Substitutions in an antibody Fv directed at a DUF971 family protein

The target was a DUF971 family protein from Oxalobacteraceae: MTPLSIEHDADAAHMIIYWPDALMQRLDTGLLRRSCRCADCASRARAGQVPSSGAGLRLMRIVPVGSYGVQLVFSDGHERGIYPWPYLRGL

The starting Fv, its heavy (HC) and light (LC) chains each numbered sequentially, was: VH: QVQLVQSGAEVKKPGSSVKVSCKASGYSQPIPFDSWVRQAPGQGLEYLGYIVPSKDYINYNDKFKGRVTITADKSTSTAYMELSSLRSEDTAVYYCARLEFKRPGRETMVWGQGTMVTVSS VL: DVVMTQSPLSLPVTLGQPASISCRSSQSLVVNPSNTMLYWFQQRPGQSPRRLIYKVSNRASGVPDRFSGSGSGTDFTLKISRVEAEDVGVYYCMQMKQLPFTFGQGTKLEIK

The predicted pose of the binder on its target:
Amino acid sequence: MTPLSIEHDADAAHMIIYWPDALMQRLDTGLLRRSCRCADCASRARAGQVPSSGAGLRLMRIVPVGSYGVQLVFSDGHERGIYPWPYLRGL
Amino acid sequence: QVQLVQSGAEVKKPGSSVKVSCKASGYSQPIPFDSWVRQAPGQGLEYLGYIVPSKDYINYNDKFKGRVTITADKSTSTAYMELSSLRSEDTAVYYCARLEFKRPGRETMVWGQGTMVTVSS
Amino acid sequence: DVVMTQSPLSLPVTLGQPASISCRSSQSLVVNPSNTMLYWFQQRPGQSPRRLIYKVSNRASGVPDRFSGSGSGTDFTLKISRVEAEDVGVYYCMQMKQLPFTFGQGTKLEIK
Repeated sequence: MTPLSIEHDADAAHMIIYWPDALMQRLDTGLLRRSCRCADCASRARAGQVPSSGAGLRLMRIVPVGSYGVQLVFSDGHERGIYPWPYLRGL
Repeated sequence: QVQLVQSGAEVKKPGSSVKVSCKASGYSQPIPFDSWVRQAPGQGLEYLGYIVPSKDYINYNDKFKGRVTITADKSTSTAYMELSSLRSEDTAVYYCARLEFKRPGRETMVWGQGTMVTVSS
Repeated sequence: DVVMTQSPLSLPVTLGQPASISCRSSQSLVVNPSNTMLYWFQQRPGQSPRRLIYKVSNRASGVPDRFSGSGSGTDFTLKISRVEAEDVGVYYCMQMKQLPFTFGQGTKLEIK
């Protein structure tokens, strides 16, 4: 299922996903950062490192990746994460 | 606040079609969900389908298998539901309902006044 | 299709007393931790339905705080803390987790 629309609010504190089945999903930027599954974040998780809380973090850009999902760019400079649509919907 | 105004009551013969209109008056949103629900006399509510006009996205309840056609005219803020091959069990009040997202994280839902469709043999 | 089952189907209540309506779904309505797609509607006599509660427990705009929703997964409850005369009507639960969207049978609330 592909979103109808994606936005982030003026404070860059949330991502809003409008789904075709009338779900409006609001995701905190901190949750999104802790949920990153890039190779580096995955390696840290496998090594048992505790995820950052992400407090005060802002979502700077939402970059489409083909038809599969988005790349998210955070205010801490982290930008390597790709978030497939099914993964985002489950959060 | 938007109001939804539906077309008037209709009496139809079995085998014919009916087309019900639903016009939004007042405030309108870029990504509305215009849905259709019916209620047979003394019965509960039954979902028919919806259209998202801004995205050309449509979903139908498979129970109605091609008998329902939902369309919209964005220039007039009007949605339409057409039900073909009418049967007596299609006698019901037909409602349109619009889900709107006024601001991020806020949603509203508005119902039309209903349109009585009577199918008589 | 997700089957929605309400109980009771008829609910006579003394004015000023609490009322409770149960709704059970044939499968979980959870999409993700923050979104459980269960809704409550009120239909007063001769009127169109109106939404009371969205996503289990959130009151829609203009709904009095005597209405509350609760539940999880497959079991949900609508409560009216003190029934007033204007609360007469039929109450429906609805799921929006899986297409086609489906409603419970309705619960008719009456003042005895």

All structures and binding effects described here were predicted computationally, and none was measured.

The first trial made the substitution HC Phe101Trp in CDR-H3, where the phenyl ring lay against target Tyr18 and Met24. Predicted affinity fell. The indole kept both contacts and also reached target Leu4, but HC Phe33 lost its own contact with that leucine. The larger ring may have competed with a neighbour for the same hydrophobic surface.

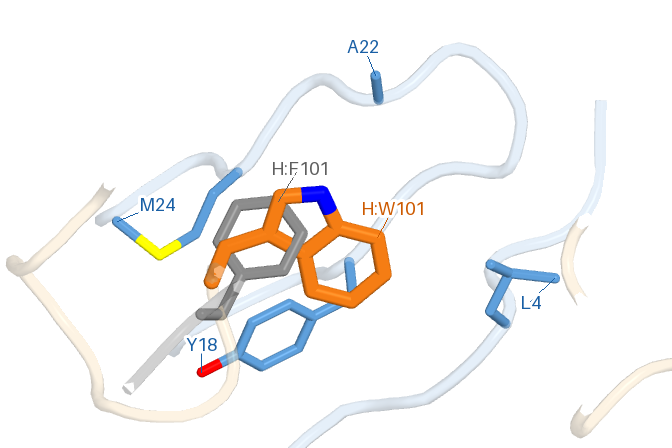
HC Phe101Trp beside target Leu4, Tyr18, Ala22 and Met24, with the old side chain gray, the new one orange and target residues blue. Each close-up shows one of several predicted models, with close polar atoms joined by dashes; only those that persist from model to model count as bonds in the text.

Trial 2 paired HC Phe101Tyr, at the same site, with LC Phe101Asp in CDR-L3, whose ring rested on target Asp21. The pair was predicted to weaken binding greatly relative to the start, and no reliable complex emerged. A carboxylate next to Asp21 would probably be repelled, although the added HC hydroxyl could also have been costly to bury.

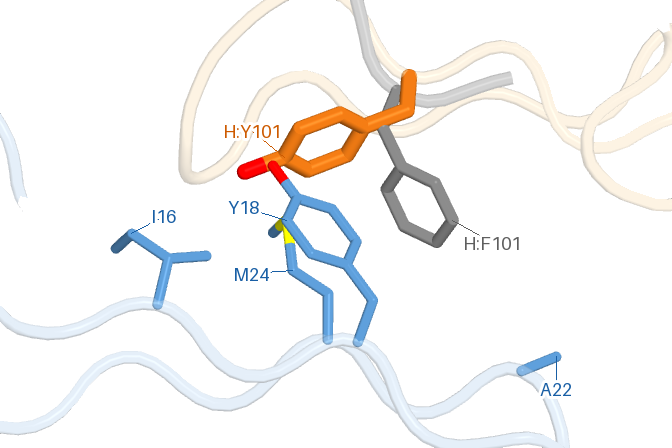
HC Phe101Tyr, laid onto the earlier pose, with target Ile16, Tyr18, Ala22 and Met24.

Trial 3 combined HC Tyr50Arg with LC Val31Tyr. The CDR-H2 tyrosine hydrogen-bonded to the backbone of target Pro20, and the CDR-L1 valine sat against target Leu23 and Arg89. Predicted affinity dropped far below that of the start. The Fv could not be placed with confidence, so a disrupted hydrogen bond and crowding in CDR-L1 remained only possibilities.

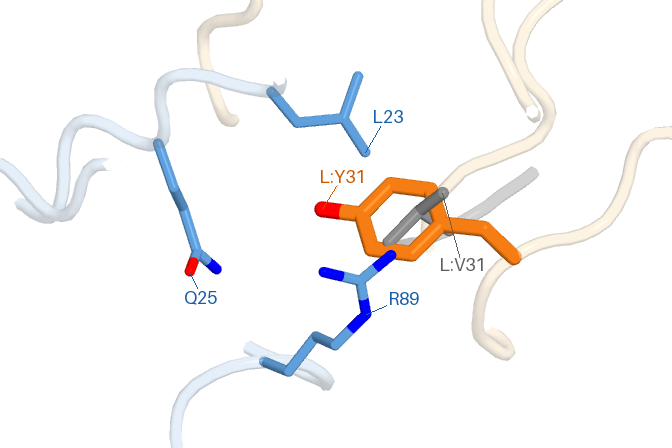
LC Val31Tyr near target Leu23, Gln25 and Arg89.

In trial 4, HC Tyr57His changed a CDR-H2 ring that covered target Leu4 and Pro20, while HC Leu99Lys changed a CDR-H3 residue that grazed target Ala22. Together they were predicted to weaken binding. Histidine kept both contacts and added a hydrogen bond to the Pro20 backbone, lysine still grazed Ala22, and HC Phe33 came off Leu4. The new bond perhaps failed to repay the loss of hydrophobic character.

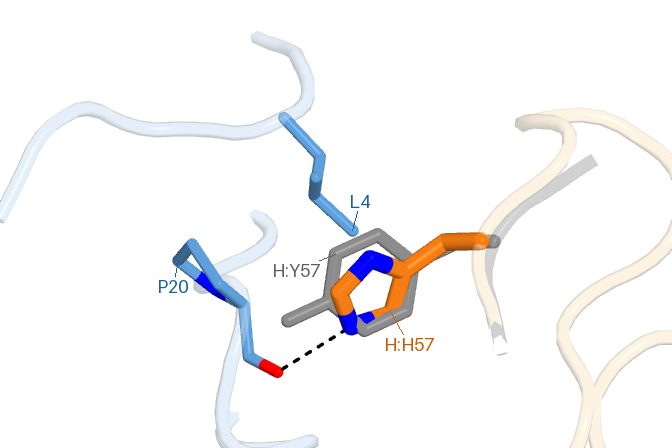
HC Tyr57His with target Leu4 and Pro20, the old binder laid onto the new pose.

Trial 5 tested LC Met37Gln alone, at a CDR-L1 position in contact with target Leu23. Predicted affinity fell steeply, and the start remained the current lead. There was no dependable pose to inspect, but glutamine is close to methionine in length, which suggested that the trouble was a polar amide beside the leucine.

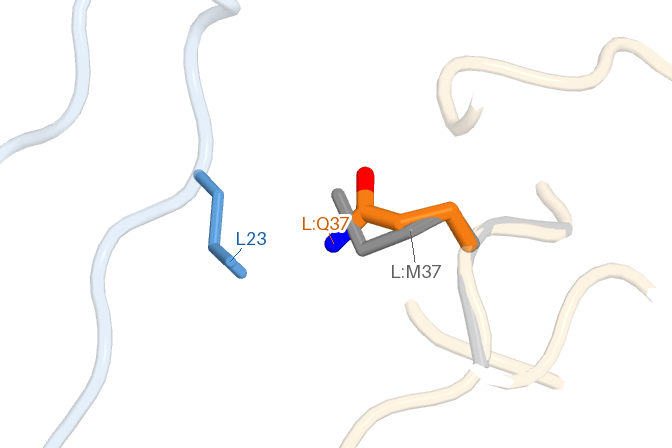
LC Met37Gln, laid onto the earlier pose, beside target Leu23.

Trial 6 introduced HC Ile31Val in CDR-H1, where isoleucine only brushed target Leu4 and Ser5. Predicted affinity rose, and the variant became the current lead. Valine settled against target Tyr18, and LC Phe101 gained contact with target Ala22. Meanwhile HC Lys55 lost its hydrogen bond to the target Leu4 backbone, and LC Pro33 left target Leu91. With changes spread over both chains, the gain may have come from a small reseating of the Fv more than from valine's own contact.

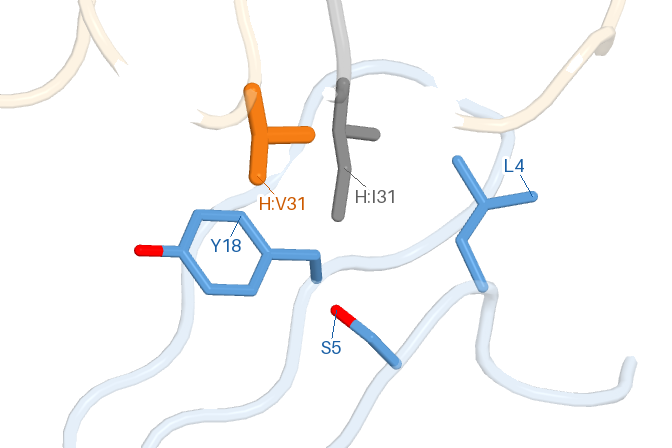
HC Ile31Val with target Leu4, Ser5 and Tyr18.

Trial 7 applied HC Val31Phe and LC Asn32Arg to that design. The valine touched target Tyr18, while the CDR-L1 asparagine hydrogen-bonded to the backbone of target Arg89 and lay against Gly90 and Leu91. A large loss of predicted affinity followed, with no trustworthy pose. Either larger side chain might have been hard to accommodate, and arginine would also have brought positive charge toward Arg89.

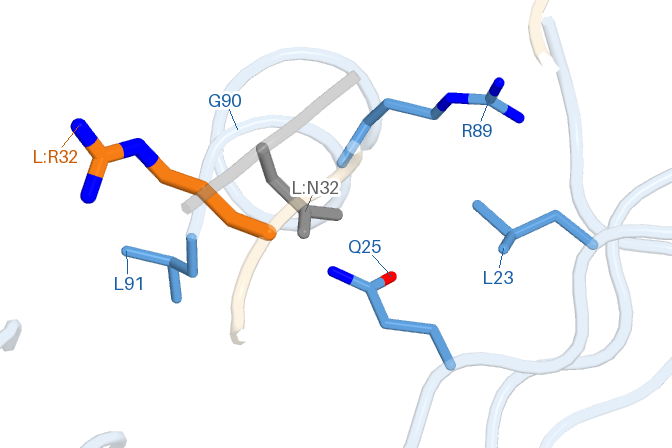
LC Asn32Arg among target Leu23, Gln25, Arg89, Gly90 and Leu91.

Trial 8 brought in LC Asn35Asp, in CDR-L1 against target Leu23, and LC Lys97Arg, in CDR-L3 at the fringe of target Asp21. The pair was predicted to strengthen binding, and both substitutions were carried forward. Aspartate kept the Leu23 contact, while the arginine sat near target Arg89, a pairing of like charges that would ordinarily be unfavorable. These contacts did not explain the gain, and neither substitution could be credited separately.

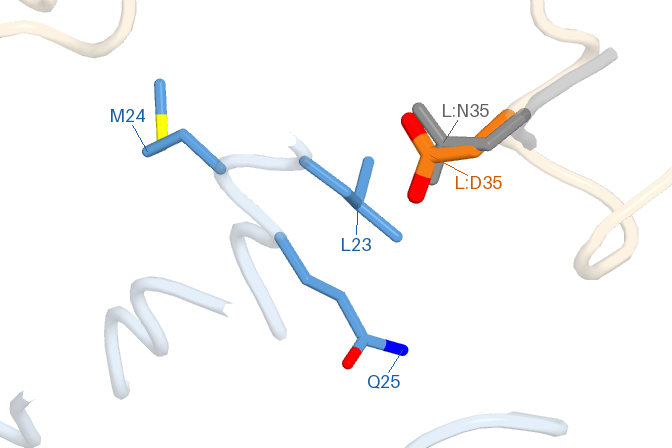
LC Asn35Asp beside target Leu23, Met24 and Gln25.

Trial 9 changed two CDR-L1 residues, with LC Asn32Asp at the hydrogen bond to the target Arg89 backbone and LC Asp35Trp next to target Leu23. Predicted affinity fell sharply against the current lead, and the binding geometry was left uncertain. Aspartate cannot donate a hydrogen bond as the asparagine amide does, which could have mattered, as could the bulk of tryptophan.

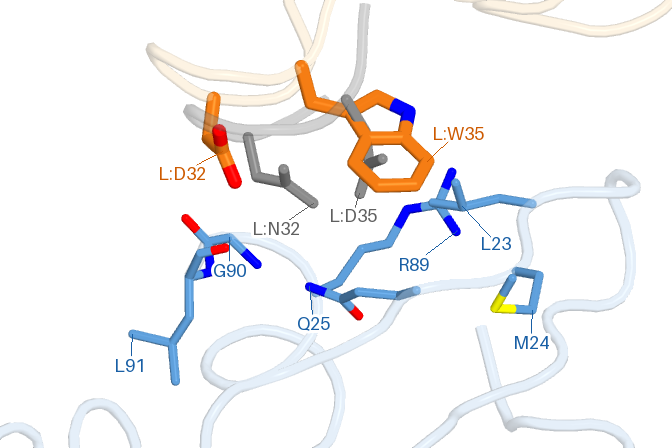
LC Asp35Trp and LC Asn32Asp, laid onto the earlier pose, with target Leu23 to Gln25 and Arg89 to Leu91.

In trial 10, HC Tyr57Lys replaced the ring over target Leu4 and Pro20, and HC Phe101Leu replaced the one that by then touched target Tyr18, Ala22 and Met24. These substitutions were predicted to weaken binding severely. No convincing complex was obtained, but removing both aromatic faces plausibly left too little to cover this largely nonpolar patch.

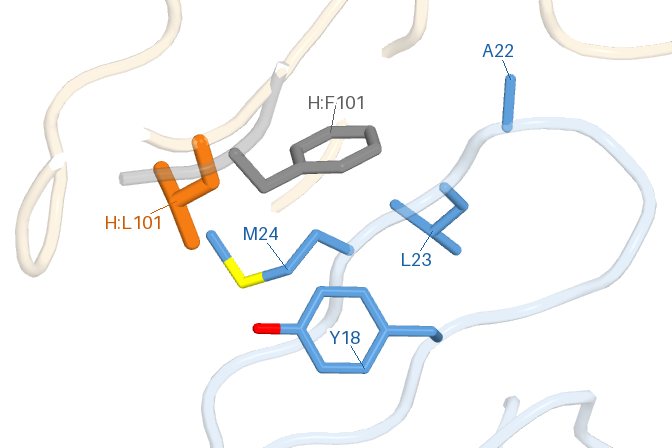
HC Phe101Leu, laid onto the earlier pose, with target Tyr18, Ala22, Leu23 and Met24.

Trial 11 joined HC Phe33Met to HC Tyr50Trp. The CDR-H1 phenylalanine contacted target Leu4, Pro20 and Ala22, and the tyrosine bonded to the Pro20 backbone. Predicted affinity fell a long way. Methionine retained only Ala22, and tryptophan leaned on Pro20 without the hydrogen bond. Reduced packing and the missing polar anchor were both likely contributors.

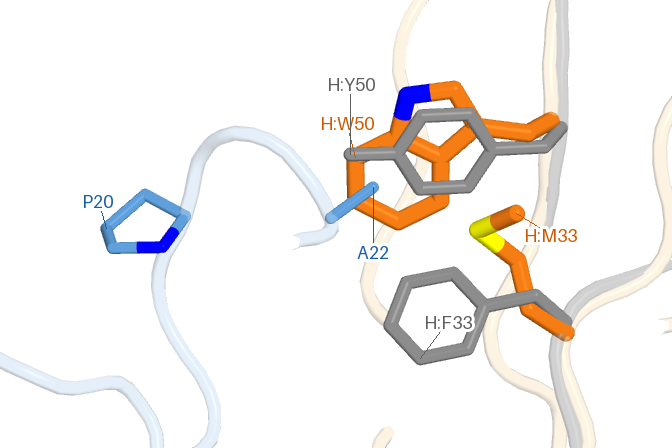
HC Phe33Met and HC Tyr50Trp with target Pro20 and Ala22, the old binder laid onto the new pose.

Trial 12 made a single substitution, LC Val31Trp, where valine nestled against target Leu23 and Arg89. It was predicted to weaken binding greatly and gave no well-defined pose. Taken with the tyrosine in trial 3, this suggested that the site had room for a compact side chain but not for a large aromatic one.

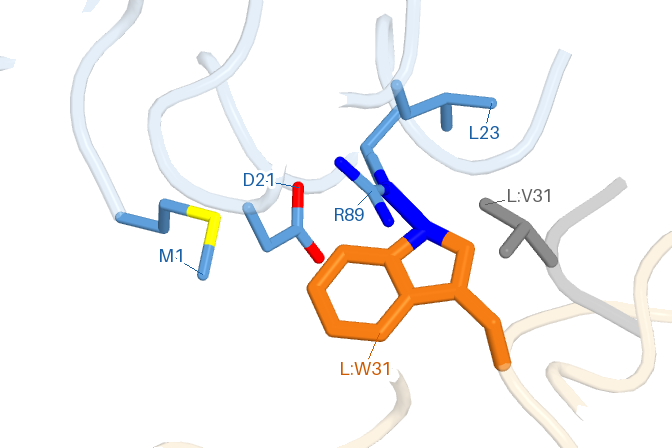
LC Val31Trp with target Met1, Asp21, Leu23 and Arg89.

Trial 13 exchanged two arginines: HC Arg106Tyr, in CDR-H3 with a glancing contact to target Met24, and LC Arg97Glu, close to target Arg89. Predicted affinity dropped heavily, and the complex could not be modelled reliably. Glutamate might have been expected to attract Arg89, so the earlier contacts offered no explanation, and the accompanying HC substitution prevented a verdict on the charge reversal alone.

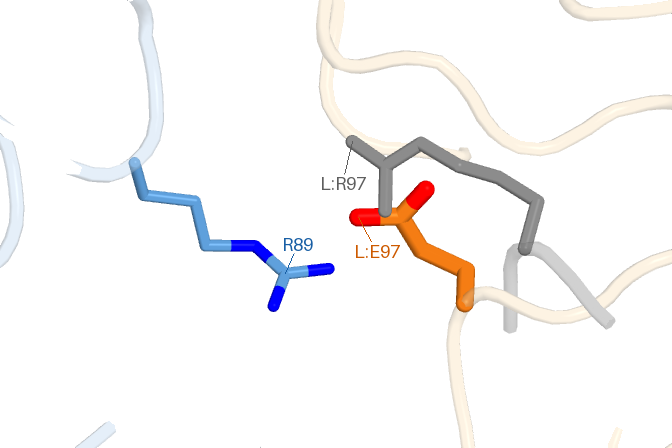
LC Arg97Glu near target Arg89.

Trial 14 combined HC Phe33Ser, at the ring contacting target Leu4, Pro20 and Ala22, with LC Asp35Tyr, beside target Leu23. The result was a large fall in predicted affinity. Serine made no persistent contact, and HC Arg103 lost a salt bridge to target Glu7. The new tyrosine kept Leu23, reached target Gln25 and bonded to the backbone of target Arg26. HC Pro104 also packed against Arg26, while HC Tyr50 and LC Asn32 gained hydrogen bonds to the target backbone at Ala22 and Leu91, respectively. These additions apparently could not make up for the ring and the salt bridge.

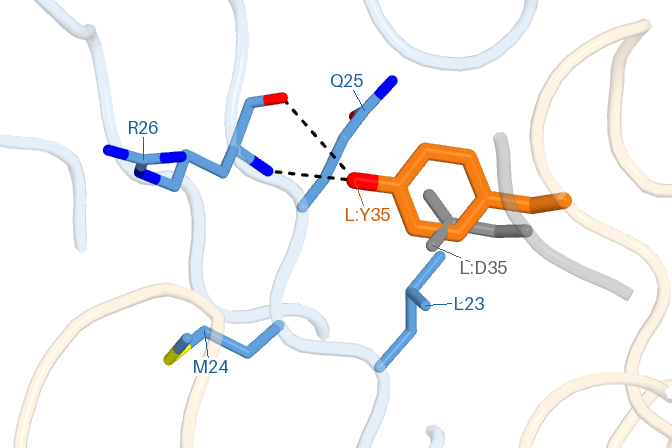
LC Asp35Tyr along target Leu23, Met24, Gln25 and Arg26.

In trial 15, HC Val31Ile restored the starting residue where valine touched target Tyr18, and HC Pro104Thr replaced a CDR-H3 proline that only skimmed target Arg26. Predicted affinity rose, making this variant the current lead. Isoleucine now held the Tyr18 contact, and threonine remained marginal. The new interactions came from neighbouring HC Arg103, which lay against target Ile16 and formed a backbone hydrogen bond with Arg26. Removing proline may have let the loop adjust, although Pro104Thr was never tested alone.

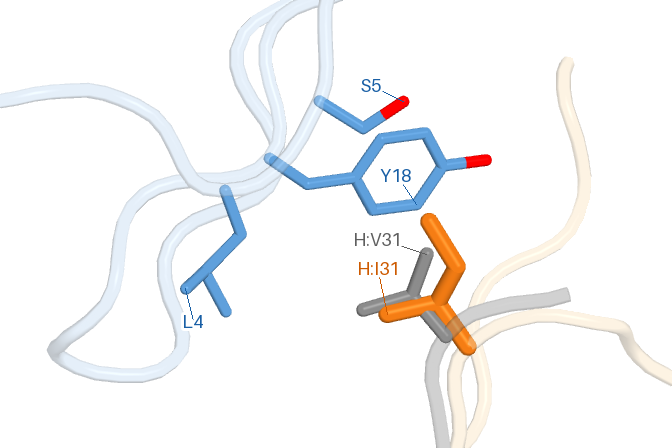
HC Val31Ile with target Leu4, Ser5 and Tyr18.

Trial 16 paired HC Phe33His with LC Asn32Gly. In the current lead the phenylalanine touched target Leu4 and Ala22, and the asparagine engaged target Arg89, Gly90 and Leu91. Binding was predicted to weaken greatly. Histidine kept only Ala22, while glycine lost the hydrogen bond and scarcely reached those three residues. Like methionine and serine before it, histidine missed Leu4, hinting that the phenyl ring was needed to span the patch.

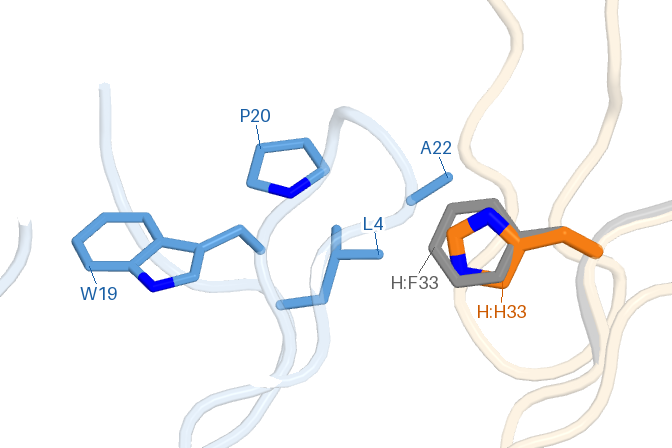
HC Phe33His with target Leu4, Trp19, Pro20 and Ala22.

Trial 17 made two CDR-H3 substitutions, HC Arg103Lys and HC Met109Leu. The arginine engaged target Glu7, Ile16 and Arg26, whereas the methionine had no consistent target contact. Predicted affinity was essentially unchanged, and the current lead was retained. Lysine preserved the Glu7 salt bridge and the backbone hydrogen bond with Arg26 but lost Ile16, suggesting that the polar interactions mattered more than that packing.

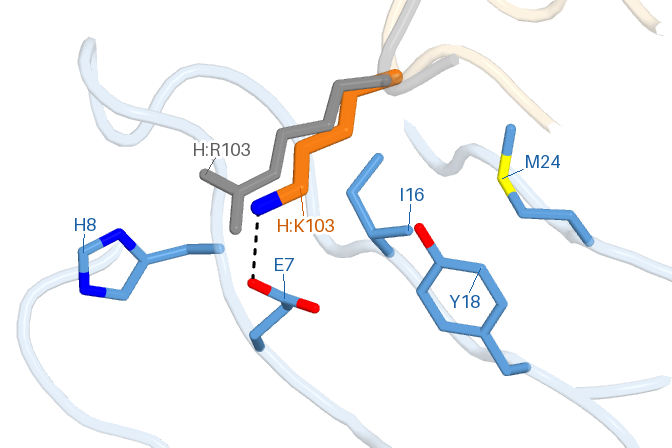
HC Arg103Lys with target Glu7, His8, Ile16, Tyr18 and Met24.

Trial 18 altered CDR-H2 with HC Tyr50Arg, at the hydrogen bond to the target Pro20 backbone, and HC Val52Asn, against target Leu4. Predicted affinity fell drastically. The Fv adopted a different pose, in which arginine formed a salt bridge with target Glu7 and a hydrogen bond with Tyr18, and asparagine bonded to target Ser5 and touched Glu7. These polar contacts belonged to another arrangement, presumably a poor replacement for the original fit around Leu4 and Pro20.

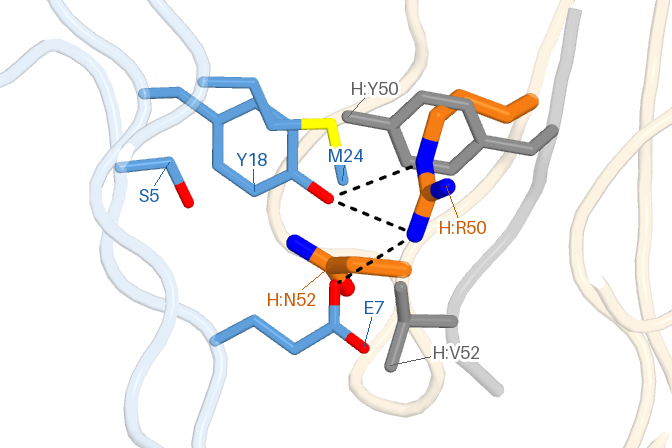
HC Tyr50Arg and HC Val52Asn with target Ser5, Glu7, Tyr18 and Met24, the old binder laid onto the new pose.

The best design overall came from trial 15. It differed from the start by HC Pro104Thr, LC Asn35Asp and LC Lys97Arg, since HC position 31 had returned to isoleucine. Its interface was modelled with confidence, and its predicted affinity was far above that of the start.

Its sequence was: VH: QVQLVQSGAEVKKPGSSVKVSCKASGYSQPIPFDSWVRQAPGQGLEYLGYIVPSKDYINYNDKFKGRVTITADKSTSTAYMELSSLRSEDTAVYYCARLEFKRTGRETMVWGQGTMVTVSS VL: DVVMTQSPLSLPVTLGQPASISCRSSQSLVVNPSDTMLYWFQQRPGQSPRRLIYKVSNRASGVPDRFSGSGSGTDFTLKISRVEAEDVGVYYCMQMRQLPFTFGQGTKLEIK

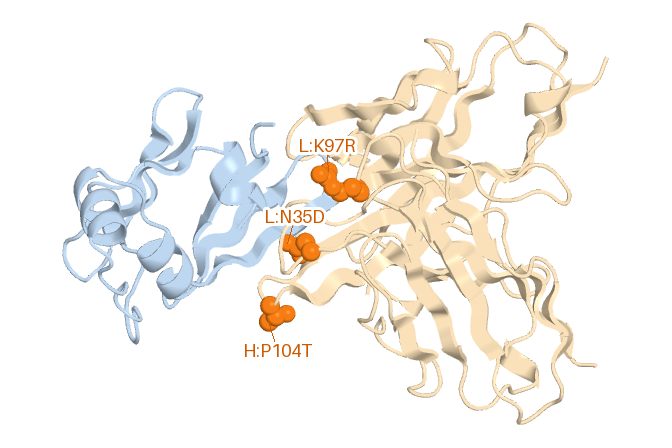
The whole final complex, with the target pale blue, the binder pale orange and side chains that differ from the start as orange spheres.

Taken together, the predictions favored an aromatic and aliphatic HC surface over target Leu4, Tyr18, Pro20, Ala22 and Met24. HC Phe33, Tyr57 and Phe101 supplied the rings, HC Val52 and either isoleucine or valine at HC 31 added packing, and HC Tyr50 bonded to the Pro20 backbone. At HC 103, arginine and lysine both served to pair with target Glu7, and the best design had threonine in place of the adjacent proline.

On the LC side, they favored compact Val31 and nonpolar Met37 against target Leu23, the Asn32 amide at the backbone of target Arg89, and Phe101 over target Asp21 and Ala22. LC Asp35 and Arg97 were favored as a pair, for reasons the contacts did not reveal.

The clearest things to avoid, each tested alone, were tryptophan at LC 31 or HC 101 and glutamine at LC 37. Variants replacing HC Phe33, HC Tyr50, HC Tyr57 or LC Asn32 also consistently lost predicted affinity, though always with a second substitution present. Overall, the predictions favored keeping the fitted hydrophobic surface and its backbone hydrogen bonds over trading them for new polar contacts.